Researcher: The target is UPF0102 protein KDE34_10815 from an Anaerolineales bacterium, or possibly one domain of it. The site spans a helical face, a strand and nearby loops, and the binder is a nanobody, numbered sequentially rather than by an antibody scheme.

Target sequence: MAERRQLGQWGERYAAQMLAGKGYRLLAQNWRCPAGEMDLIMQDGDALVFVEVKTRRGGWPGSPESALTEAKVTRLFAIVEHYLLQHDLSEECEWRVDAVAVELAADGTLRRCQHWPALSLDG

Starting nanobody: DVQLVESGGGLVQPGGSLRLSCAASESIFRGGYMAWYRQGPGEQRELVAVIAGNRYAIYADSVKGRFTISRDNAKNMVYLLMSNLRPEDTAVYYCNRLSFEPWGQGTQVTVSS

Modeller: All structures and outcomes here are computed, with no measurements behind them. Initially, the binder's CDR2 covers target Phe77 and Trp95, its CDR1 also reaches Phe77, and its CDR3 and framework meet target Glu70.

Researcher: Binder Val50 rests on target Phe77, and binder Ile58 on target Phe77, Ser120 and Leu121. V50I with I58L, both in CDR2: good idea or bad idea?

Modeller: Good idea; predicted affinity rises, and this becomes the working design. Ile50 meets target Val73 and Leu121, while Leu58 spans target Val73, Phe77, Leu119 and Leu121. The pair probably fits this hydrophobic patch better, though neither mutation can be credited alone.

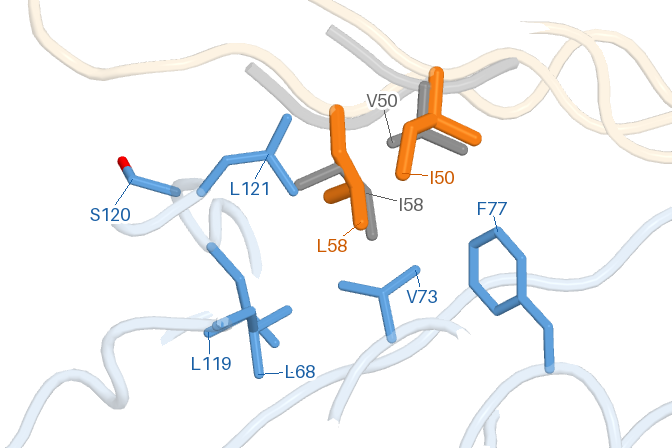
I58L and V50I near target Val73, Phe77, Leu119 and Leu121, with old side chains gray, new ones orange and target residues blue. The close-ups each come from a single predicted structure, whose polar contacts are dashed; some don't hold up in repeat predictions, and the text doesn't count them.

Researcher: Binder Gly53 grazes target Glu91 and Glu92. Binder Tyr56 lies against target Phe77, Trp95, Arg96 and Val97, hydrogen-bonding to Val97's backbone. What is the expected effect of G53Y with Y56L?

Modeller: They are expected to diminish binding. No reliable pose emerges, so the cause is uncertain, but leucine may cover that surface less well than a ring.

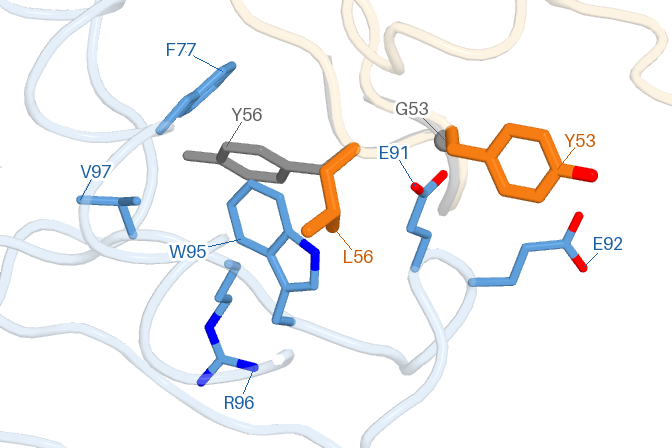
Y56L and G53Y overlaid on the earlier pose, near target Phe77, Glu91 and Trp95.

Researcher: Binder Gly53 and Tyr56 keep those contacts, and binder Ile50 touches target Val73 and Leu121. Does combining I50V, G53P and Y56F weaken or strengthen the association?

Modeller: It strengthens it greatly in the prediction, giving a new working design. The pose shifts, bringing binder Leu47, Leu58 and Ala60 onto target Leu68. Phe56 gives up the hydrogen bond but keeps its packing partners and adds target Ala118. Val50 meets target Val73 and Phe77, while Pro53 makes little contact. Phenylalanine may settle more easily without a hydroxyl to accommodate, and proline may stiffen CDR2, but the contributions cannot be separated.

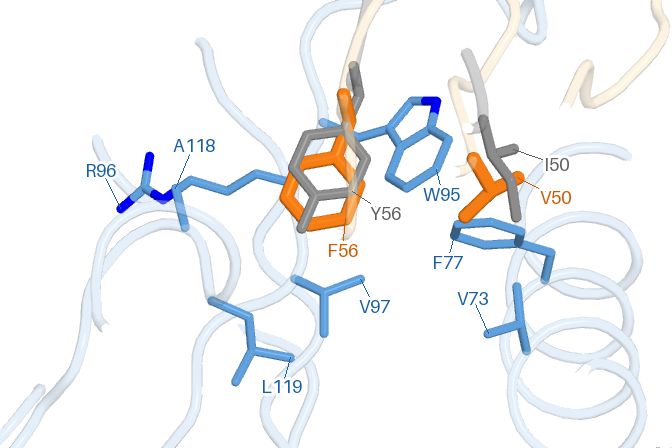
Y56F and I50V beside target Val73, Phe77, Trp95 and Ala118.

Researcher: Binder Arg55 in CDR2 and Phe100 in CDR3 have no lasting contact with the target. Judge R55G with F100G: does predicted binding drop?

Modeller: No, predicted binding climbs, and both mutations join the working design. Neither glycine engages the target consistently, so the contacts do not explain the gain.

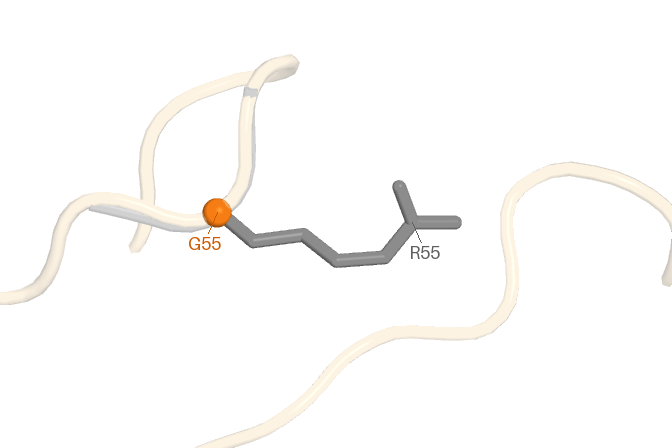
R55G, with no target residue near enough to draw.

Researcher: Binder Tyr33, in CDR1, now leans on target Phe77 and Glu81 and hydrogen-bonds to the latter. Binder Tyr59 just brushes target Leu68. Would Y33R with Y59M be a step backward?

Modeller: Yes, modelled binding worsens. Arg33 keeps both partners, forming a salt bridge with target Glu81 and a hydrogen bond to target Thr74's backbone, while Met59 stays peripheral. The salt bridge may not repay the cost of confining a flexible, charged side chain.

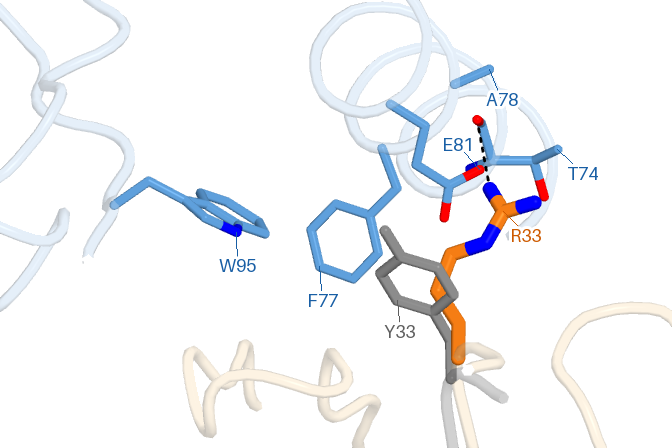
Y33R beside target Thr74, Phe77 and Glu81.

Researcher: Binder Leu98, in CDR3, skims target Glu70, Val73, Thr74 and Phe77, as binder Tyr59 does target Leu68. Is Y59V with L98F a predicted gain in affinity?

Modeller: No, it reduces predicted affinity. Phe98 presses against target Glu70, Val73 and Thr74, and Val59's backbone hydrogen-bonds to target Ser66. However, binder Tyr37, Pro53 and Phe56 lose their packing against target Glu70, Glu91 and Phe77 respectively. The new contacts seem to come at the expense of better ones.

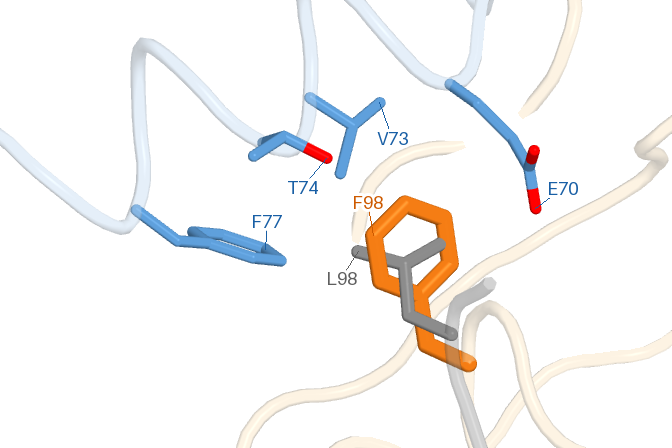
L98F beside target Glu70, Val73, Thr74 and Phe77.

Researcher: Binder Leu58 sits among target Leu68, Val73, Phe77 and Leu119. Binder Tyr33 and Ser99 hydrogen-bond to target Glu81 and Glu70 respectively. Y33F, L58N and S99V together: good idea or bad?

Modeller: Bad idea; predicted binding drops sharply. The binder adopts a different pose, with Asn58 hydrogen-bonding to target Thr74 and the Glu70 backbone. Val99 moves to target Ala78, Glu81 and His82, and Phe33 meets target Phe77, Val80, Glu81 and Trp95. Removing two hydroxyls and a hydrophobic anchor probably undermines the earlier arrangement.

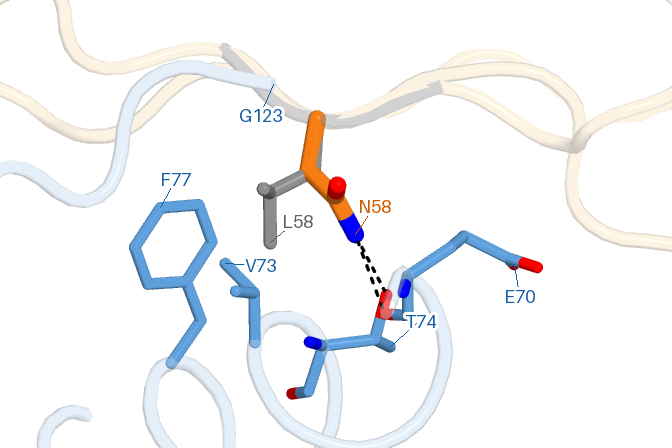
L58N near target Glu70, Val73 and Thr74, with the old binder overlaid on the new pose.

Researcher: Binder Phe56 contacts target Phe77, Trp95, Arg96, Val97 and Ala118. Binder Tyr33 holds target Phe77 and Glu81, and binder Tyr59 grazes target Leu68. What should I expect from Y33A, F56R and Y59T?

Modeller: They are expected to diminish binding greatly. In a shifted pose, Arg56 forms a salt bridge with target Glu94 but packs only against target Trp95 and Arg96. Ala33 reaches target Glu81 only through its backbone, Thr59 makes little contact, and binder Tyr37 loses target Glu70. An added charge pair apparently cannot replace the aromatic packing.

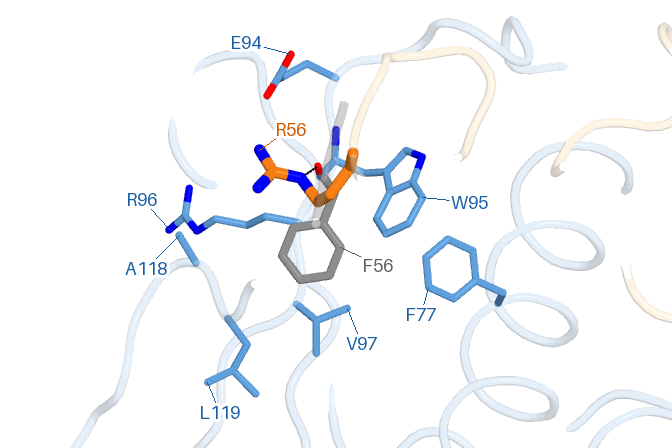
F56R near target Phe77, Glu94, Trp95 and Arg96.

Researcher: Binder Ala52 touches target Trp95, and binder Leu58 fills the patch around target Leu68 and Val73. Does A52P with L58S weaken or strengthen the association?

Modeller: It is predicted to weaken it severely, leaving no dependable pose. Serine is probably too small and polar for that patch, and proline here might distort the backbone.

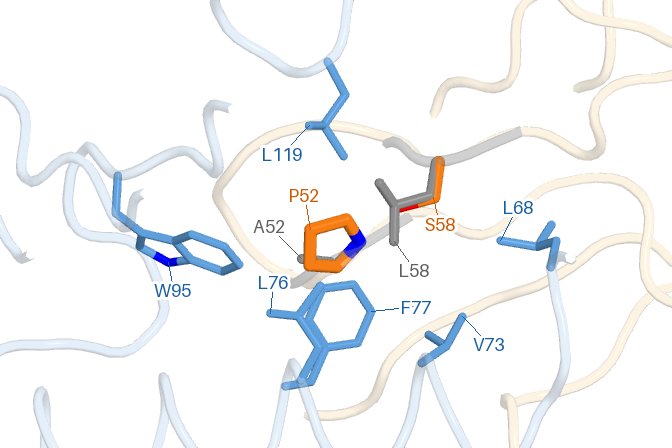
L58S and A52P overlaid on the earlier pose, near target Leu68, Val73, Phe77 and Trp95.

Researcher: In the working design, Pro53 rests on target Glu91 and Phe56 bridges target Phe77 and the strand. Binder Asn54 touches target Glu92 and Trp95 and hydrogen-bonds to the backbone of target Cys93 and Trp95. Judge P53R, N54G and F56Y: does predicted binding drop?

Modeller: Yes, predicted binding drops steeply. The pose shifts, and although Arg53 forms a salt bridge with target Glu81, Gly54 hardly makes contact and Tyr56 retains only target Trp95. Losing the asparagine's hydrogen bonds may let the loop slip.

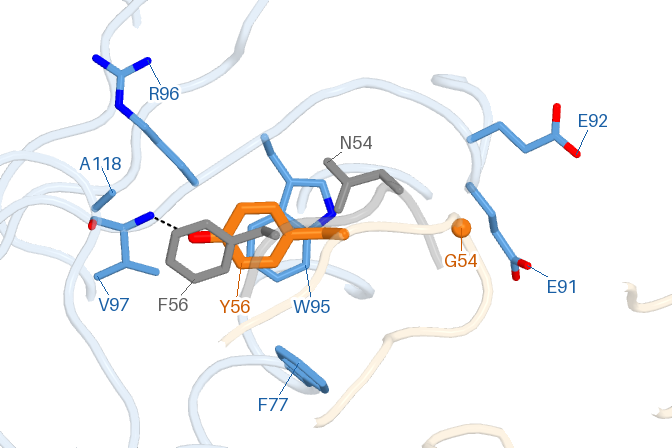
F56Y and N54G near target Phe77, Glu92 and Trp95.

Researcher: Binder Asn54 grips that target backbone, while binder Ser99 hydrogen-bonds to target Glu70. Would N54F with S99N be a step backward?

Modeller: Yes, computed binding worsens greatly, and no clear pose is found. A phenyl ring cannot make the amide's hydrogen bonds, which is a plausible cause, though S99N may contribute.

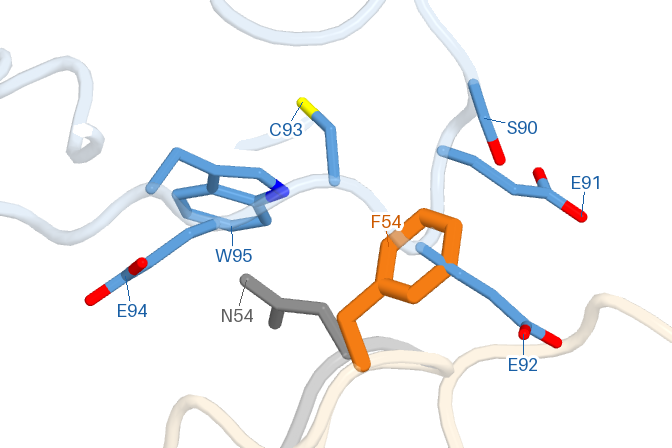
N54F overlaid on the earlier pose, beside target Glu92, Cys93 and Trp95.

Researcher: Binder Tyr33 meets target Phe77 and Glu81, and binder Ala52 meets target Trp95. Is Y33F with A52L expected to gain affinity?

Modeller: No, it greatly reduces predicted affinity, and the binder's placement becomes uncertain. Leucine may crowd target Trp95, while phenylalanine lacks the hydroxyl that bonded to target Glu81.

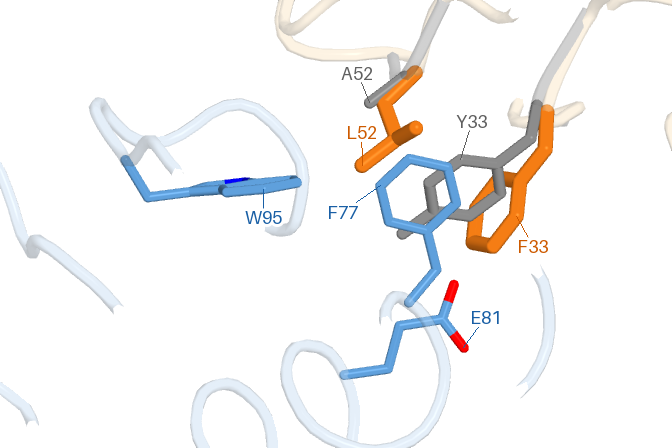
Y33F and A52L overlaid on the earlier pose, near target Phe77, Glu81 and Trp95.

Researcher: Binder Tyr33 bonds to target Glu81, binder Val50 covers target Val73 and Phe77, and binder Asn54 holds the target backbone. Y33E, V50R and N54D: good idea or bad?

Modeller: Bad idea; predicted binding falls a long way, without a trustworthy pose. The new acids would probably be repelled by target Glu81 and Glu92, and arginine would bring charge onto a hydrophobic surface.

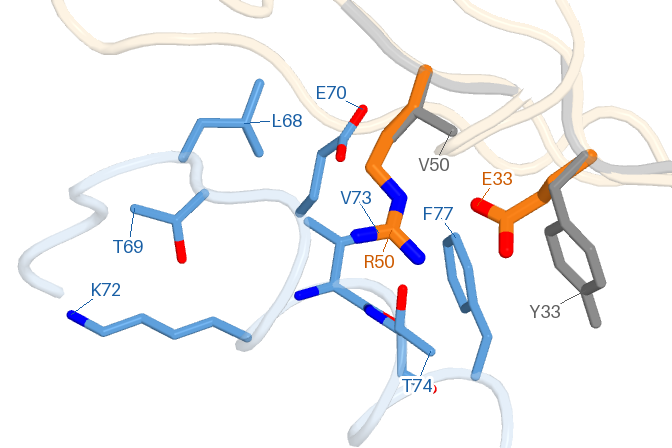
Y33E and V50R overlaid on the earlier pose, near target Glu70, Val73 and Phe77.

Researcher: In CDR1, binder Gly31 only brushes target Glu91, while binder Tyr33 engages target Phe77 and Glu81. What is the expected effect of G31S with Y33W?

Modeller: Binding is expected to diminish greatly. Ser31 finds no stable partner. Trp33 keeps target Phe77 but loses Glu81, and binder Phe56 comes off Phe77. The bulkier ring may both miss the hydrogen bond and disturb nearby packing.

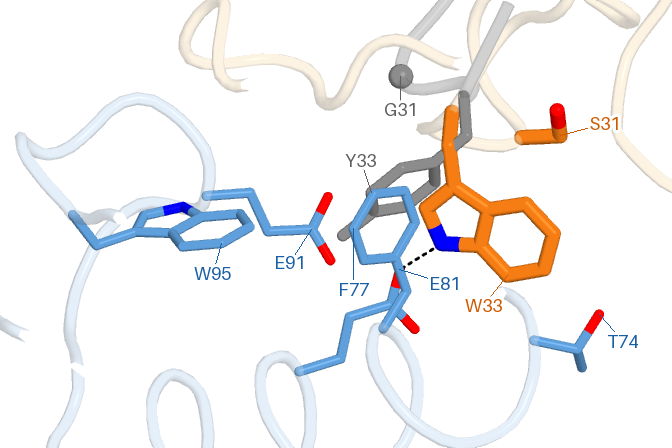
Y33W and G31S near target Phe77, Glu81 and Glu91.

Researcher: Binder Phe56 and Leu58 share target Phe77, extending to target Trp95 and Leu68 respectively. Does F56V with L58V weaken or strengthen the association?

Modeller: It weakens the modelled association drastically, and no pose is convincing. Two valines are probably too short to cover this hydrophobic surface.

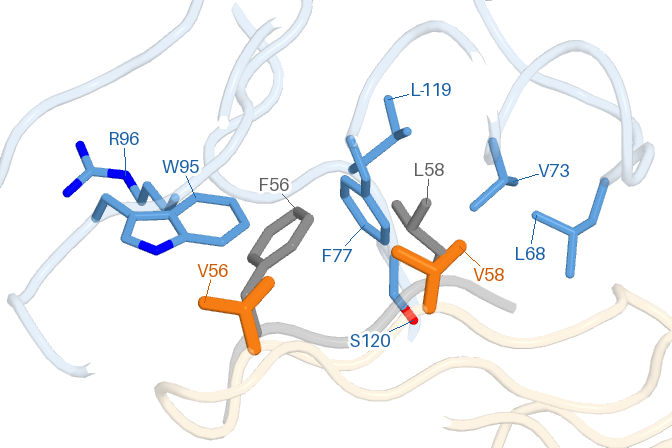
F56V and L58V near target Leu68, Val73, Phe77 and Trp95.

Researcher: Binder Asn54 bonds to the backbone of target Cys93 and Trp95, and binder Leu58 contacts target Leu68, Val73, Phe77 and Leu119. Judge N54I with L58R: does predicted binding drop?

Modeller: Yes, it is predicted to drop heavily, with no reliable placement. Both mutations look mismatched: isoleucine offers no side-chain hydrogen bonds, and arginine would put a charge among nonpolar residues.

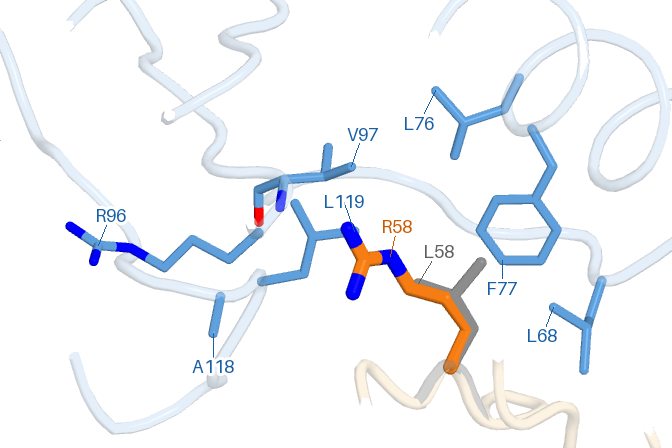
L58R overlaid on the earlier pose, near target Leu68, Phe77 and Leu119.

Researcher: Binder Leu58 occupies that same patch, and binder Ser99 bonds to target Glu70. Would L58T with S99D be a step backward?

Modeller: Yes, a large one for predicted binding, and the pose is unresolved. Threonine probably underfills the patch, while aspartate would face the like charge of target Glu70.

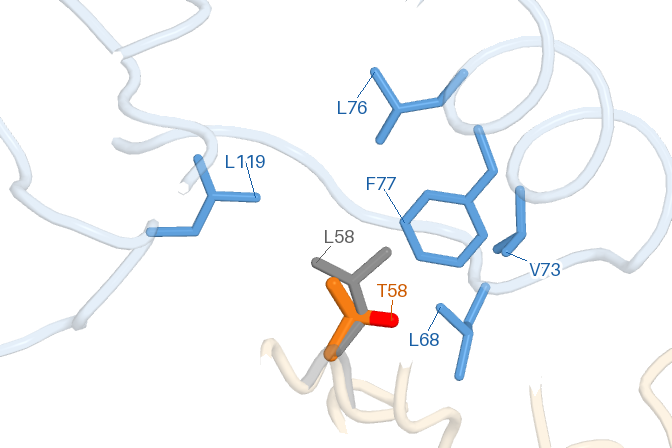
L58T overlaid on the earlier pose, near target Leu68, Val73, Phe77 and Leu119.

Researcher: Binder Phe56 lies along target Trp95, Arg96 and Val97, with binder Leu58 on target Val73 and Phe77. Is F56I with L58V a predicted gain in affinity?

Modeller: No, computed affinity is much lower, and no firm pose appears. Both replacements are hydrophobic, which suggests that shape and reach matter too.

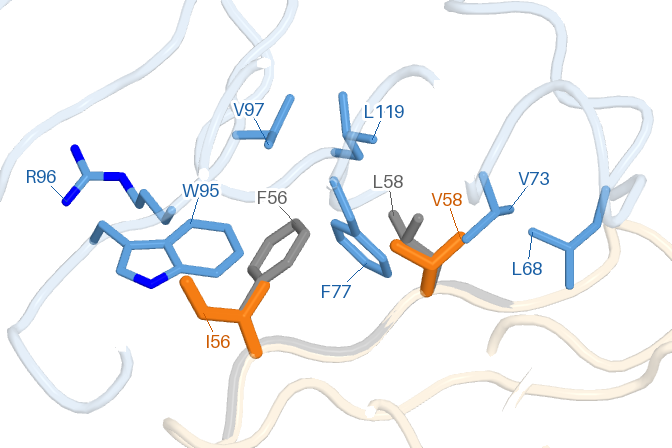
F56I and L58V overlaid on the earlier pose, near target Val73, Phe77, Trp95 and Val97.

Researcher: Binder Phe56 reaches target Phe77, Ala118 and the strand, and binder Ser99 hydrogen-bonds to target Glu70. F56I with S99A: good idea or bad?

Modeller: Bad idea; predicted binding drops sharply. Ile56 keeps only target Trp95, and Ala99 touches target Glu70 without a hydrogen bond. The pose shifts, taking binder Leu47, Val50 and Ala52 off target Leu68, Val73 and Trp95 respectively. The ring, the hydroxyl or both probably help keep the binder seated.

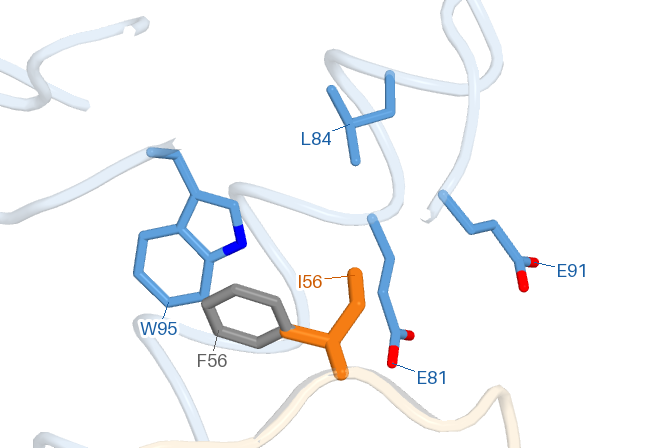
F56I near target Glu81, Leu84, Glu91 and Trp95, with the old binder overlaid on the new pose.

Researcher: Which design comes out best overall?

Modeller: The working design carrying G53P, R55G, Y56F, I58L and F100G, with position 50 back at valine. It is predicted to bind far better than the start, and its interface is modelled with confidence.

Final sequence: DVQLVESGGGLVQPGGSLRLSCAASESIFRGGYMAWYRQGPGEQRELVAVIAPNGFALYADSVKGRFTISRDNAKNMVYLLMSNLRPEDTAVYYCNRLSGEPWGQGTQVTVSS

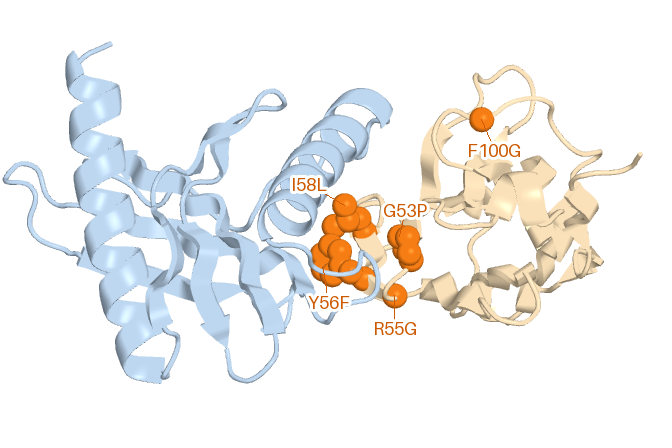
The whole final complex, with the target pale blue, the binder pale orange and side chains that differ from the start as orange spheres.

Researcher: What does this target want from a binder?

Modeller: The predictions favor a hydrophobic centre supplied by CDR2. That means phenylalanine at binder position 56 between target Phe77 and the strand, leucine at 58 against target Leu68, Val73, Phe77 and Leu119, and compact binder Val50 and Ala52 alongside. Around it they favor neutral hydrogen-bonding groups: binder Asn54 to the backbone of target Cys93 and Trp95, binder Tyr33 to target Glu81, and binder Tyr37 and Ser99 to target Glu70. Binder Pro53, Gly55 and Gly100 belong to the favored design, though their roles are unclear.

They disfavor aliphatic or charged residues at binder position 56, short or polar ones at 58, bulk at 52, replacing Tyr33 or Asn54, acids facing the target's glutamates, and salt bridges gained at the cost of packing. Every variant combines mutations, so each single-position preference remains an inference.